The target is the glycine cleavage system H protein from Aeriscardovia aeriphila.

Target sequence: MVNTPEHLHYTSAHAWLDRSTDPVVVGMTDYAQQQMGELVFIDLPSVGDEVVAGEQAAELESSKAVESFISPVSGTVAAVNSKLENQPELANRDPYGEGWLFKVNSTDADNPEPGLLDAQAYSELEQ

Starting binder sequence: SRPLASRLSEEERRFLLAAFEDRVLRTVAAGEATREKFEKYYRSYAPYFNEEERAELRRIIEEALRQ

Backbone model:
Amino acid sequence: MVNTPEHLHYTSAHAWLDRSTDPVVVGMTDYAQQQMGELVFIDLPSVGDEVVAGEQAAELESSKAVESFISPVSGTVAAVNSKLENQPELANRDPYGEGWLFKVNSTDADNPEPGLLDAQAYSELEQ
Amino acid sequence: SRPLASRLSEEERRFLLAAFEDRVLRTVAAGEATREKFEKYYRSYAPYFNEEERAELRRIIEEALRQ
Repeated sequence: MVNTPEHLHYTSAHAWLDRSTDPVVVGMTDYAQQQMGELVFIDLPSVGDEVVAGEQAAELESSKAVESFISPVSGTVAAVNSKLENQPELANRDPYGEGWLFKVNSTDADNPEPGLLDAQAYSELEQ
Repeated sequence: SRPLASRLSEEERRFLLAAFEDRVLRTVAAGEATREKFEKYYRSYAPYFNEEERAELRRIIEEALRQ
């Protein structure tokens, strides 16, 4: 059973995006963390870095895999979740809450990210 | 809760050790090697390893800092 909150937006690369905040918040979906297994290390960007929608912005490592985290949004990193340095398992336990990855000052509202999915469309994508 | 070394198989620990070394080497190749950055890596990986394996993590770090 996978949780897919209705108020978030999603990508086919299994990222979520909270567009109701400024800066916007991004993380990995409950589906993605279940597929990865227990996270050991999360290589986050630095505050001030530029991220590009559809390109790798972070790296996720579990006891069985290393995967790219593909940013759902373009802009400048405004904050990173420093708790993940010592508690990467927060992304497993609470992927939509305490497990958030980073926040972005999005390059603007007039250019919404193409291919964003609502919760229903993302749930249909999940395999 | 954070996994302990006894929760991982030998194969899983070998994977993590290889992943740790790869991360260190990539950091050196990128010109970003610092003791501070490697200590952050160590803190994340160390809980999954026993004392001898943790010493190997330290050896990898010290070798990389000499590069």

Every structure and binding outcome here comes from computation, and nothing has been measured.

## Mutant 1

The starting binder is our first template, and its Tyr48, in helix 2, rests against target Val40. Does Tyr48→Glu make it bind more tightly or more loosely?

Prediction: Far more loosely. The mutant cannot be placed reliably on the target. A charged carboxylate is probably a poor substitute for an aromatic ring against valine's nonpolar side chain.

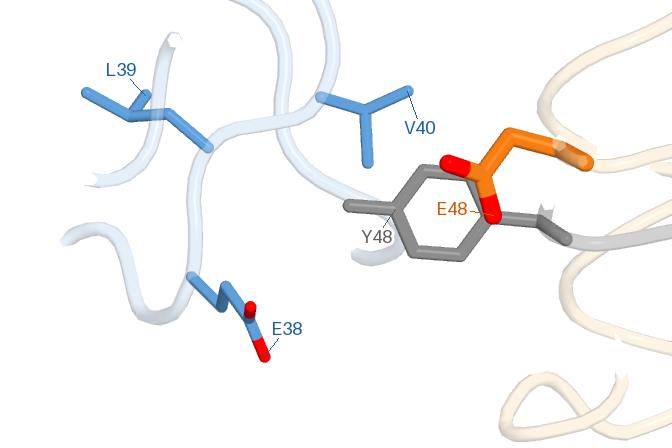
Tyr48→Glu near target Glu38, Leu39 and Val40, with the old side chain gray, the new one orange and target residues blue. Here and below, any dashes link polar atoms that lie close in one sampled model; some don't hold up in repeat predictions, and the text doesn't count them.

## Mutant 2

Binder Tyr45, in helix 2, touches target Val40 and Phe41 and hydrogen-bonds to Glu61. Should we expect Tyr45→Phe to leave binding intact, or change it?

Prediction: Change it, for the better. Phe45 keeps Val40 and Phe41 but loses Glu61, while binder Arg23 settles against target Asp43. Nonpolar packing seems to matter more here than the hydroxyl, which costs energy to strip of water. This mutant becomes the template.

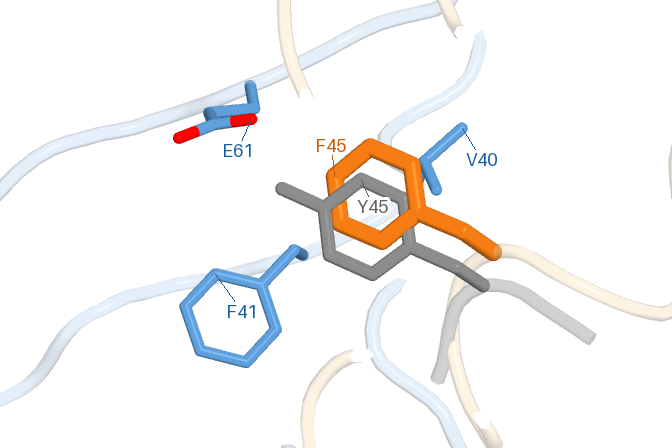
Tyr45→Phe beside target Val40, Phe41 and Glu61.

## Mutant 3

Binder Arg2, in a loop, has no steady partner in this template, and Tyr41, in helix 2, lies against target Phe41. Where does Arg2→Lys/Tyr41→Glu belong: stronger binder, weaker binder, or no change?

Prediction: Weaker binder. Lys2 hydrogen-bonds to the backbone of target Asn86, and Glu41 still touches Phe41. Trading a ring for a negative charge near an acidic surface may be the cost, though the two mutations are not separated.

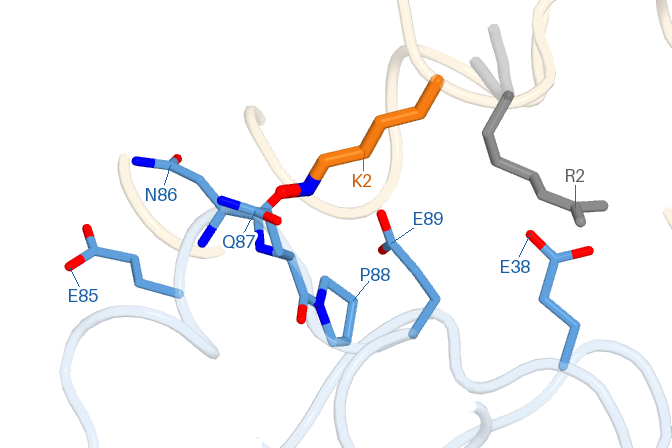
Arg2→Lys near target Glu38 and the stretch from Glu85 to Glu89.

## Mutant 4

In the binder's helix 1, Phe15 covers target Ser63, Lys64, Ala65 and Val66, and Arg26 pairs with Glu59. Ser44, in helix 2, touches target Phe41. Is Phe15→Arg/Arg26→Asn/Ser44→Leu tighter or looser than the template?

Prediction: Much looser. Arg15 reaches only Lys64, and Asn26 loses the salt bridge, although Leu44 adds target Asn86 and Pro88. Binder Arg43 shifts from target Glu85 to Asn86, and binder Leu16 leaves Ser63. Lost ring packing and charge pairing plausibly outweigh the gains.

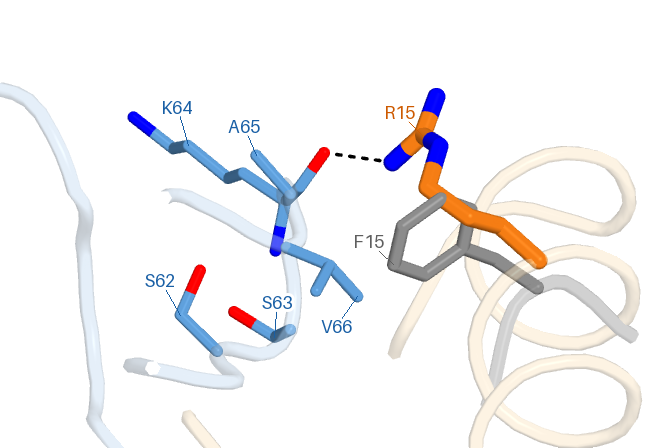
Phe15→Arg beside target residues Ser62 to Val66.

## Mutant 5

Binder Leu4, in a loop, and Lys37, in helix 2, make no lasting target contact, while Tyr41 meets target Phe41. Does binding survive Leu4→Arg/Lys37→Glu/Tyr41→Leu unchanged?

Prediction: No, it becomes far worse, and no dependable pose emerges. Tyr41 is the only one of the three in direct contact, which makes it the natural suspect, but the altered charges could also contribute.

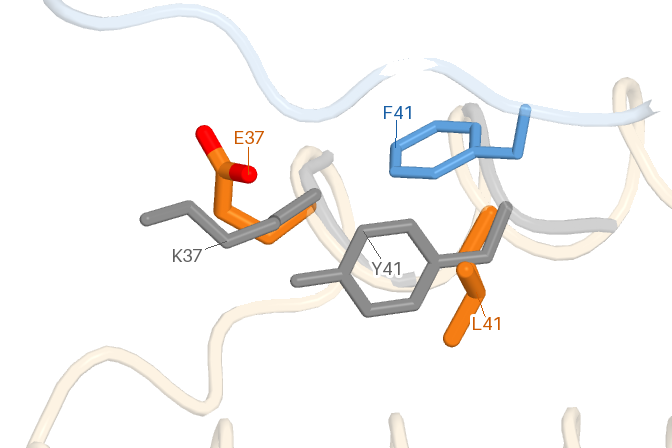
Tyr41→Leu and Lys37→Glu laid onto the template's pose, with target Phe41.

## Mutant 6

Binder Lys40, in helix 2, lies along target Glu85 and forms a salt bridge with it. Does Lys40→Val give a stronger binder, a weaker one, or no change?

Prediction: Essentially no change. Val40 of the binder still touches Glu85 without pairing charges, and binder Arg7 gains a salt bridge to target Glu38. The lysine's bridge seems dispensable, perhaps because water competes for it or the new pair compensates. The template keeps Lys40.

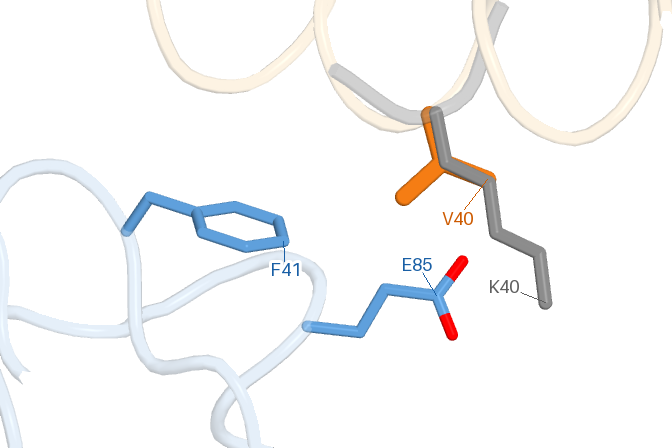
Lys40→Val with target Phe41 and Glu85.

## Mutant 7

Binder Ser44 is a small residue against target Phe41. Would Ser44→Arg tighten or loosen binding?

Prediction: Neither; it binds about as well. Arg44 hydrogen-bonds to the backbone of target Val40 and touches Phe41, Asn86 and Pro88. Binder Arg7 and Arg26 gain salt bridges to target Glu38 and Glu61, respectively. Immobilizing a long, flexible side chain may cancel these gains, and the template stays.

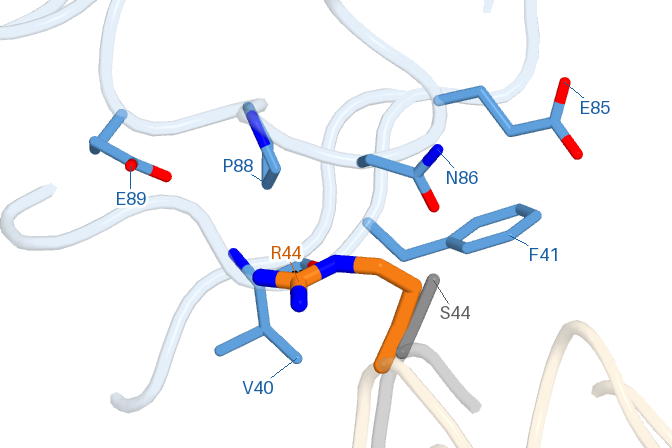
Ser44→Arg among target Val40, Phe41, Asn86 and Pro88.

## Mutant 8

Along the binder's helix 2, Lys40 pairs with target Glu85, and Tyr41 and Ser44 touch target Phe41. Will Lys40→Arg/Tyr41→His/Ser44→Glu preserve binding or alter it?

Prediction: Alter it, much for the worse, leaving no trustworthy docked structure. Histidine is smaller and more polar than tyrosine, and Glu44 brings negative charge near target Glu85. Either could be responsible.

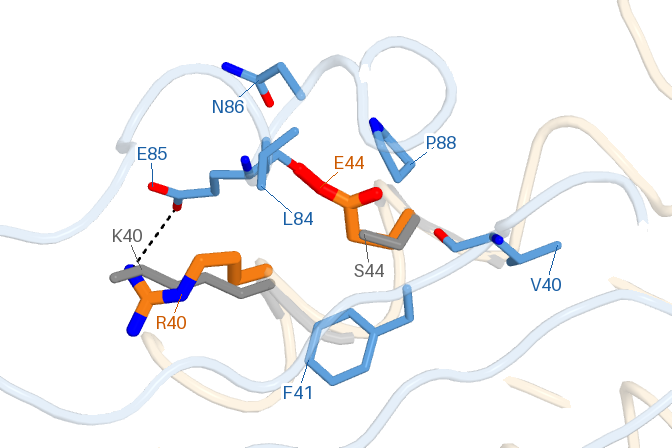
Ser44→Glu and Lys40→Arg near target Phe41, Glu85 and Asn86.

## Mutant 9

Binder Phe15 spans target Ser63 to Val66. Arg23, also in helix 1, touches target Phe41 and forms salt bridges with Asp43, Glu59 and Glu61. Which bin takes Phe15→Thr/Arg23→Phe: stronger, weaker or unchanged?

Prediction: Weaker, by a wide margin, with no convincing pose. Threonine offers little of the ring's surface, and phenylalanine cannot pair with carboxylates, so two anchors probably fail together.

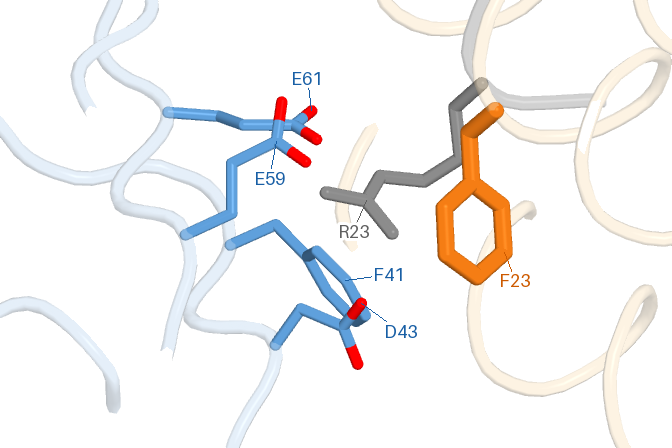
Arg23→Phe facing target Phe41, Asp43, Glu59 and Glu61.

## Mutant 10

Binder Leu25, in helix 1, and Ala64, in helix 3, have no steady target partners, while Ser44 touches target Phe41. Does Leu25→Gln/Ser44→Ala/Ala64→Gly bind more tightly or more loosely?

Prediction: More tightly. Ala44 keeps the Phe41 contact, and Gln25 and Gly64 stay clear of the target. Alanine favors helices and suits a nonpolar neighbor, but the contacts do not explain the gain or assign it to one mutation. All three enter the template.

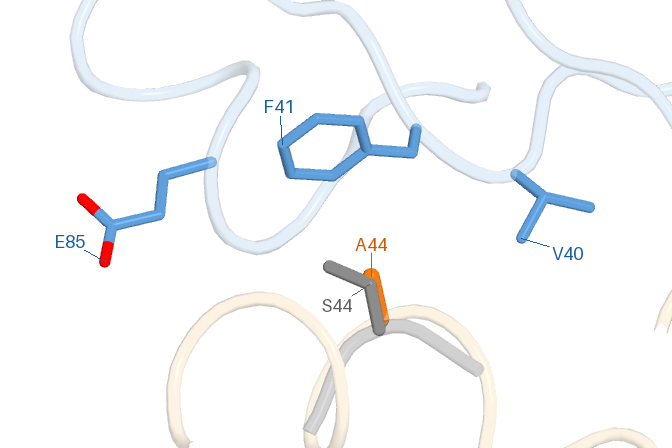
Ser44→Ala near target Val40, Phe41 and Glu85.

## Mutant 11

Binder Arg23 meets target Phe41 and the acidic cluster of Asp43, Glu59 and Glu61. Binder Tyr41 touches target Phe41, and Tyr48 now hydrogen-bonds to Glu38 as well as touching Val40. Should Arg23→Lys/Tyr41→Leu/Tyr48→Trp leave binding intact?

Prediction: No, it weakens greatly. Lys23 keeps Asp43 and Glu59 but loses Glu61 and Phe41. Leu41 still touches Phe41, and Trp48 keeps its neighbors without the hydrogen bond. Lysine may be unable to span the cluster as arginine's broad guanidinium does, though all three mutations could share the blame.

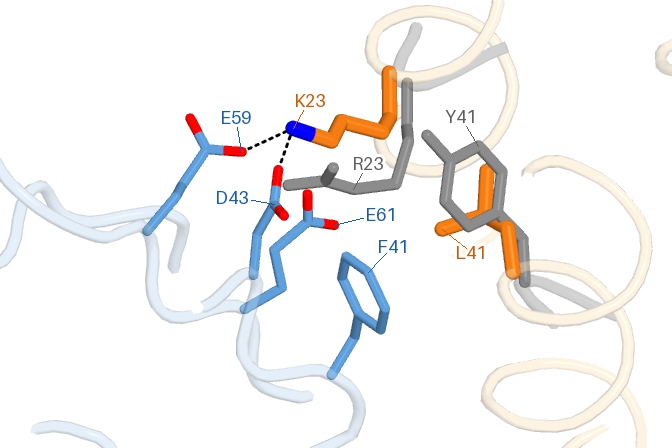
Arg23→Lys and Tyr41→Leu with target Phe41, Asp43, Glu59 and Glu61.

## Mutant 12

Binder Leu8, in the loop before helix 1, touches target Ser63. How would you sort Leu8→Val: stronger, weaker or no change?

Prediction: No real change. The shorter valine only grazes Ser63, suggesting that this contact contributes little. Leu8 stays in the template.

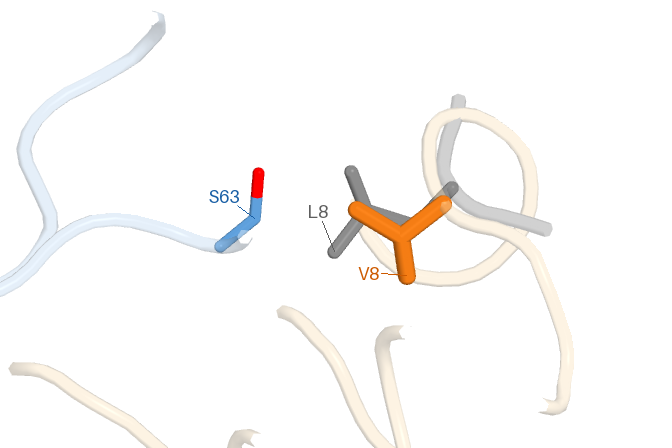
Leu8→Val beside target Ser63.

## Mutant 13

Binder Phe15 lies across target Ser63, Lys64, Ala65 and Val66. With Phe15→Leu alone, is binding tighter or looser?

Prediction: Far looser. Leu15 just brushes Ser63 and Lys64 and misses Ala65 and Val66. Being hydrophobic is apparently not enough: this stretch seems to need the reach and flat face of the ring.

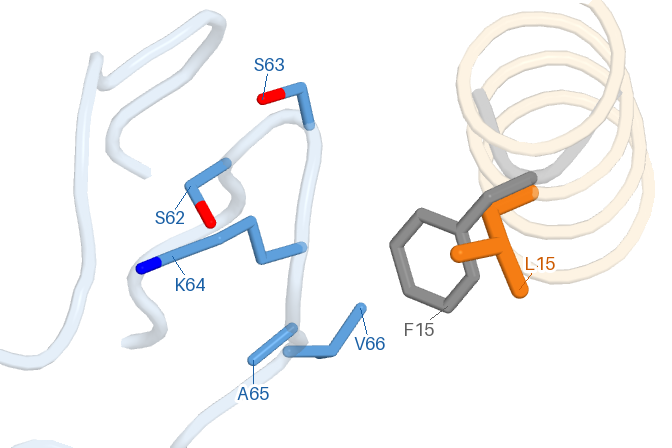
Phe15→Leu against target residues Ser62 to Val66.

## Mutant 14

Binder Pro3, in the opening loop, has no steady target contact at this stage, and Phe45 sits on target Val40 and Phe41. Do you expect Pro3→Asn/Phe45→Leu to preserve binding or change it?

Prediction: Change it, for the better. Asn3 has no steady partner either, and Leu45 keeps only Phe41. Binder Tyr41 gains a hydrogen bond to target Glu61 and binder Glu12 meets Ser63, while binder Leu16 leaves Val40 and Arg23 packs less against Asp43. The smaller leucine may let the interface resettle, though Asn3 could contribute. Both mutations join the template.

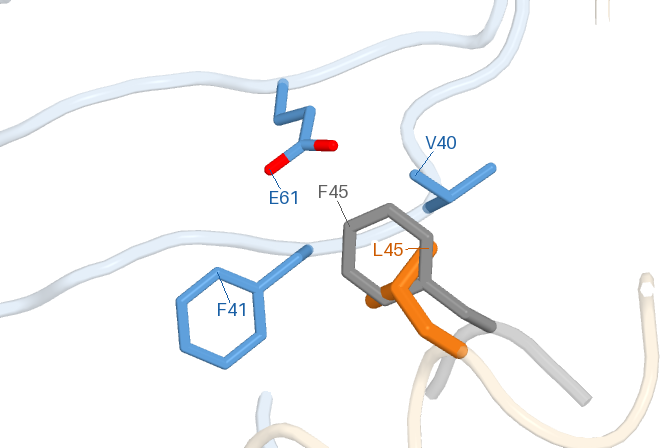
Phe45→Leu near target Val40, Phe41 and Glu61.

## Mutant 15

Binder Arg7, in the opening loop, pairs with target Glu38. In helix 1, Glu12 touches target Ser63, and Leu16 touches Glu61 and Ser63. Is Arg7→Gln/Glu12→Asp/Leu16→Tyr a stronger binder, a weaker one, or the same?

Prediction: A much weaker binder, whose position on the target is uncertain. Glutamine cannot form the salt bridge, aspartate has less reach, and tyrosine may crowd the space leucine fills. Their separate effects are unknown.

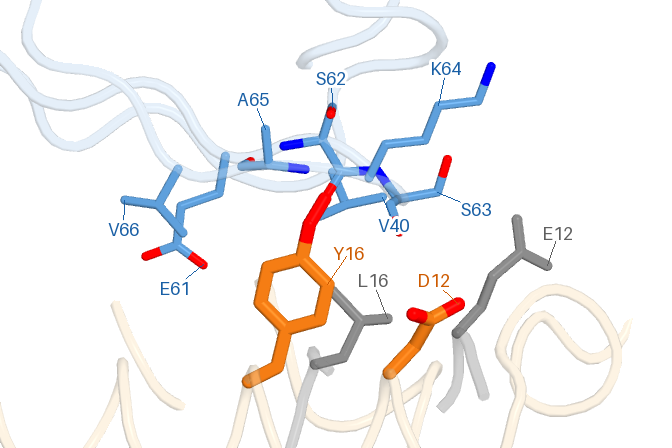
Leu16→Tyr and Glu12→Asp near target Val40 and residues Glu61 to Val66.

## Mutant 16

Binder Tyr41 now both leans on target Phe41 and hydrogen-bonds to Glu61. Does Tyr41→Val tighten or loosen binding?

Prediction: It loosens it greatly. Val41 still touches target Phe41 but loses Glu61, and binder Leu45 also comes away from Phe41. Tyrosine seems to supply both a polar link and bulk that supports nearby packing, consistent with the losses in every earlier mutant that replaced it.

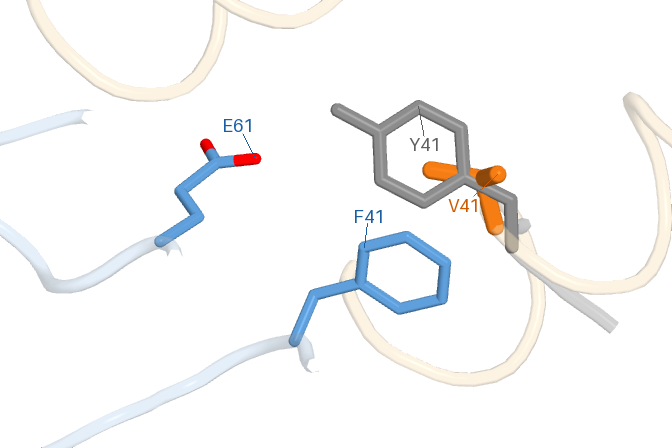
Tyr41→Val with target Phe41 and Glu61.

## Mutant 17

Binder Phe15 covers target Ser63 to Val66, and Leu45 touches target Phe41. Will binding hold steady or shift with Phe15→Lys/Leu45→Tyr?

Prediction: Shift, sharply for the worse. Lys15 finds no steady partner, and binder Glu12 and Leu16 leave Ser63. Tyr45 adds target Val40 and a hydrogen bond to Glu61, while binder Tyr41 loses its own. Binder Leu16 gains Val40 and Tyr48 gains Glu38. Given Phe15→Leu, the missing ring is the likeliest main cause.

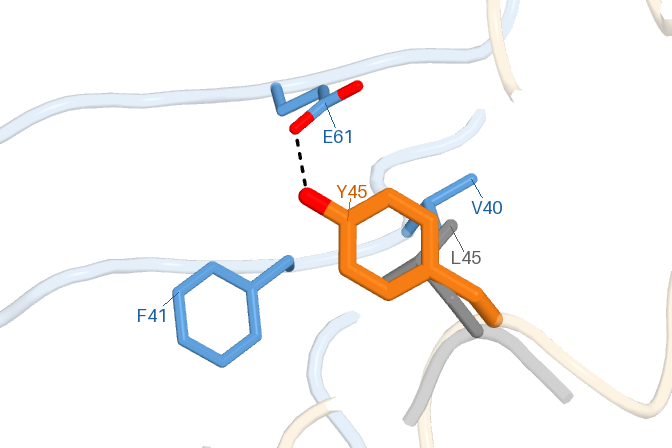
Leu45→Tyr beside target Val40, Phe41 and Glu61.

## Mutant 18

Again we start from binder Phe15, spread over target Ser63 to Val66. Stronger, weaker or no change: where does Phe15→Ile fall?

Prediction: Far weaker. Ile15 makes only glancing contact with Ser63, and binder Glu12 loses that residue. Like leucine, isoleucine seems too short and too differently shaped to cover the patch.

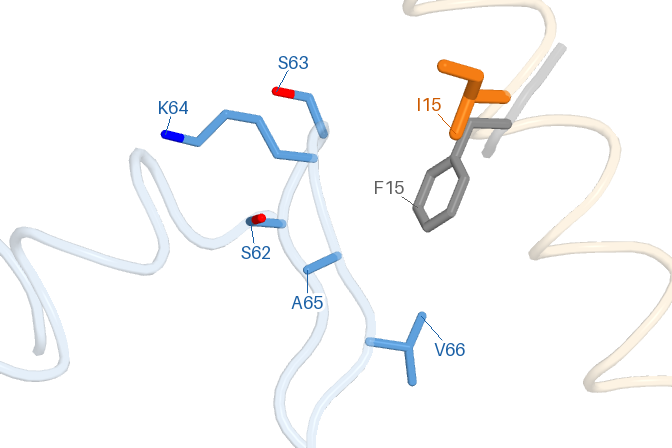
Phe15→Ile beside target residues Ser62 to Val66.

## Mutant 19

Binder Arg14, in helix 1, and Asn50, in a loop, make no steady target contact, while Leu45 touches target Phe41. Does Arg14→Gln/Leu45→Tyr/Asn50→Ile bind more tightly or more loosely?

Prediction: More loosely. Gln14 and Ile50 remain off the target, and the rearrangement around Tyr45 recurs. It gains Val40 and hydrogen-bonds to target Glu61, binder Leu16 and Tyr48 add contacts, and binder Tyr41 and Glu12 lose their links to Glu61 and Ser63. The two tyrosines may compete for Glu61, although the other mutations could also matter.

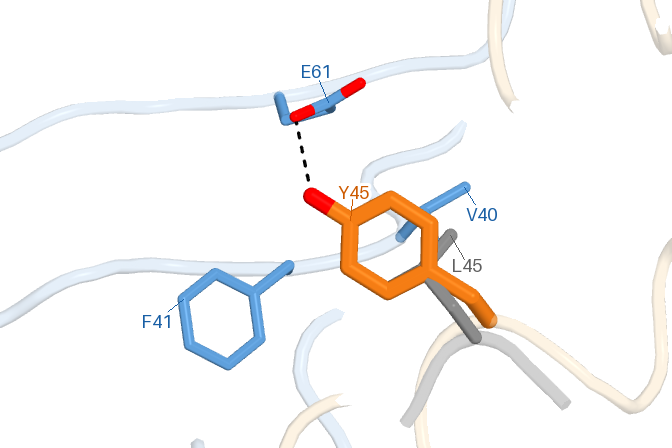
Leu45→Tyr facing target Val40, Phe41 and Glu61.

## What the target wants

The best design is mutant 14, which carries Pro3→Asn/Leu25→Gln/Ser44→Ala/Tyr45→Leu/Ala64→Gly relative to the start. It is predicted to bind far better than the starting binder, with a confidently modelled interface.

Final binder sequence: SRNLASRLSEEERRFLLAAFEDRVQRTVAAGEATREKFEKYYRALAPYFNEEERAELRRIIEEGLRQ

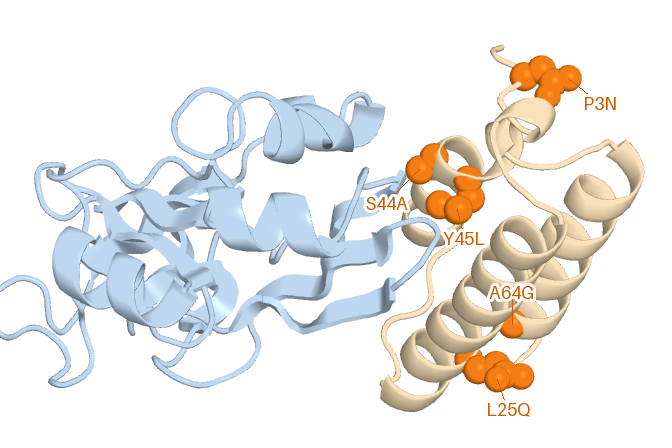
The final complex, with the target pale blue, the binder pale orange and side chains that differ from the start as orange spheres.

The predictions favor three aromatic residues on the binder: Phe15 across target Ser63 to Val66, Tyr41 against target Phe41 and Glu61, and Tyr48 on target Val40. Single mutations support each. Around target Phe41, they also favor modest nonpolar side chains, Ala44 and Leu45, though both arrived alongside other mutations.

The target's acidic residues appear to want positive partners, chiefly binder Arg23 at Asp43, Glu59 and Glu61. Binder Arg26 pairs with Glu59, Arg7 with Glu38 and Arg43 with Glu85, but none of these arginines is tested alone. Binder Glu12 and Leu16 add packing at target Ser63, while positions 8 and 40 tolerate valine.

The modelled outcomes argue against replacing Phe15 or Tyr41 with smaller aliphatic residues, putting glutamate at binder position 48 and probably at 41 or 44, and restoring tyrosine at 45. Extra contacts alone, as with Arg44, bring no predicted gain.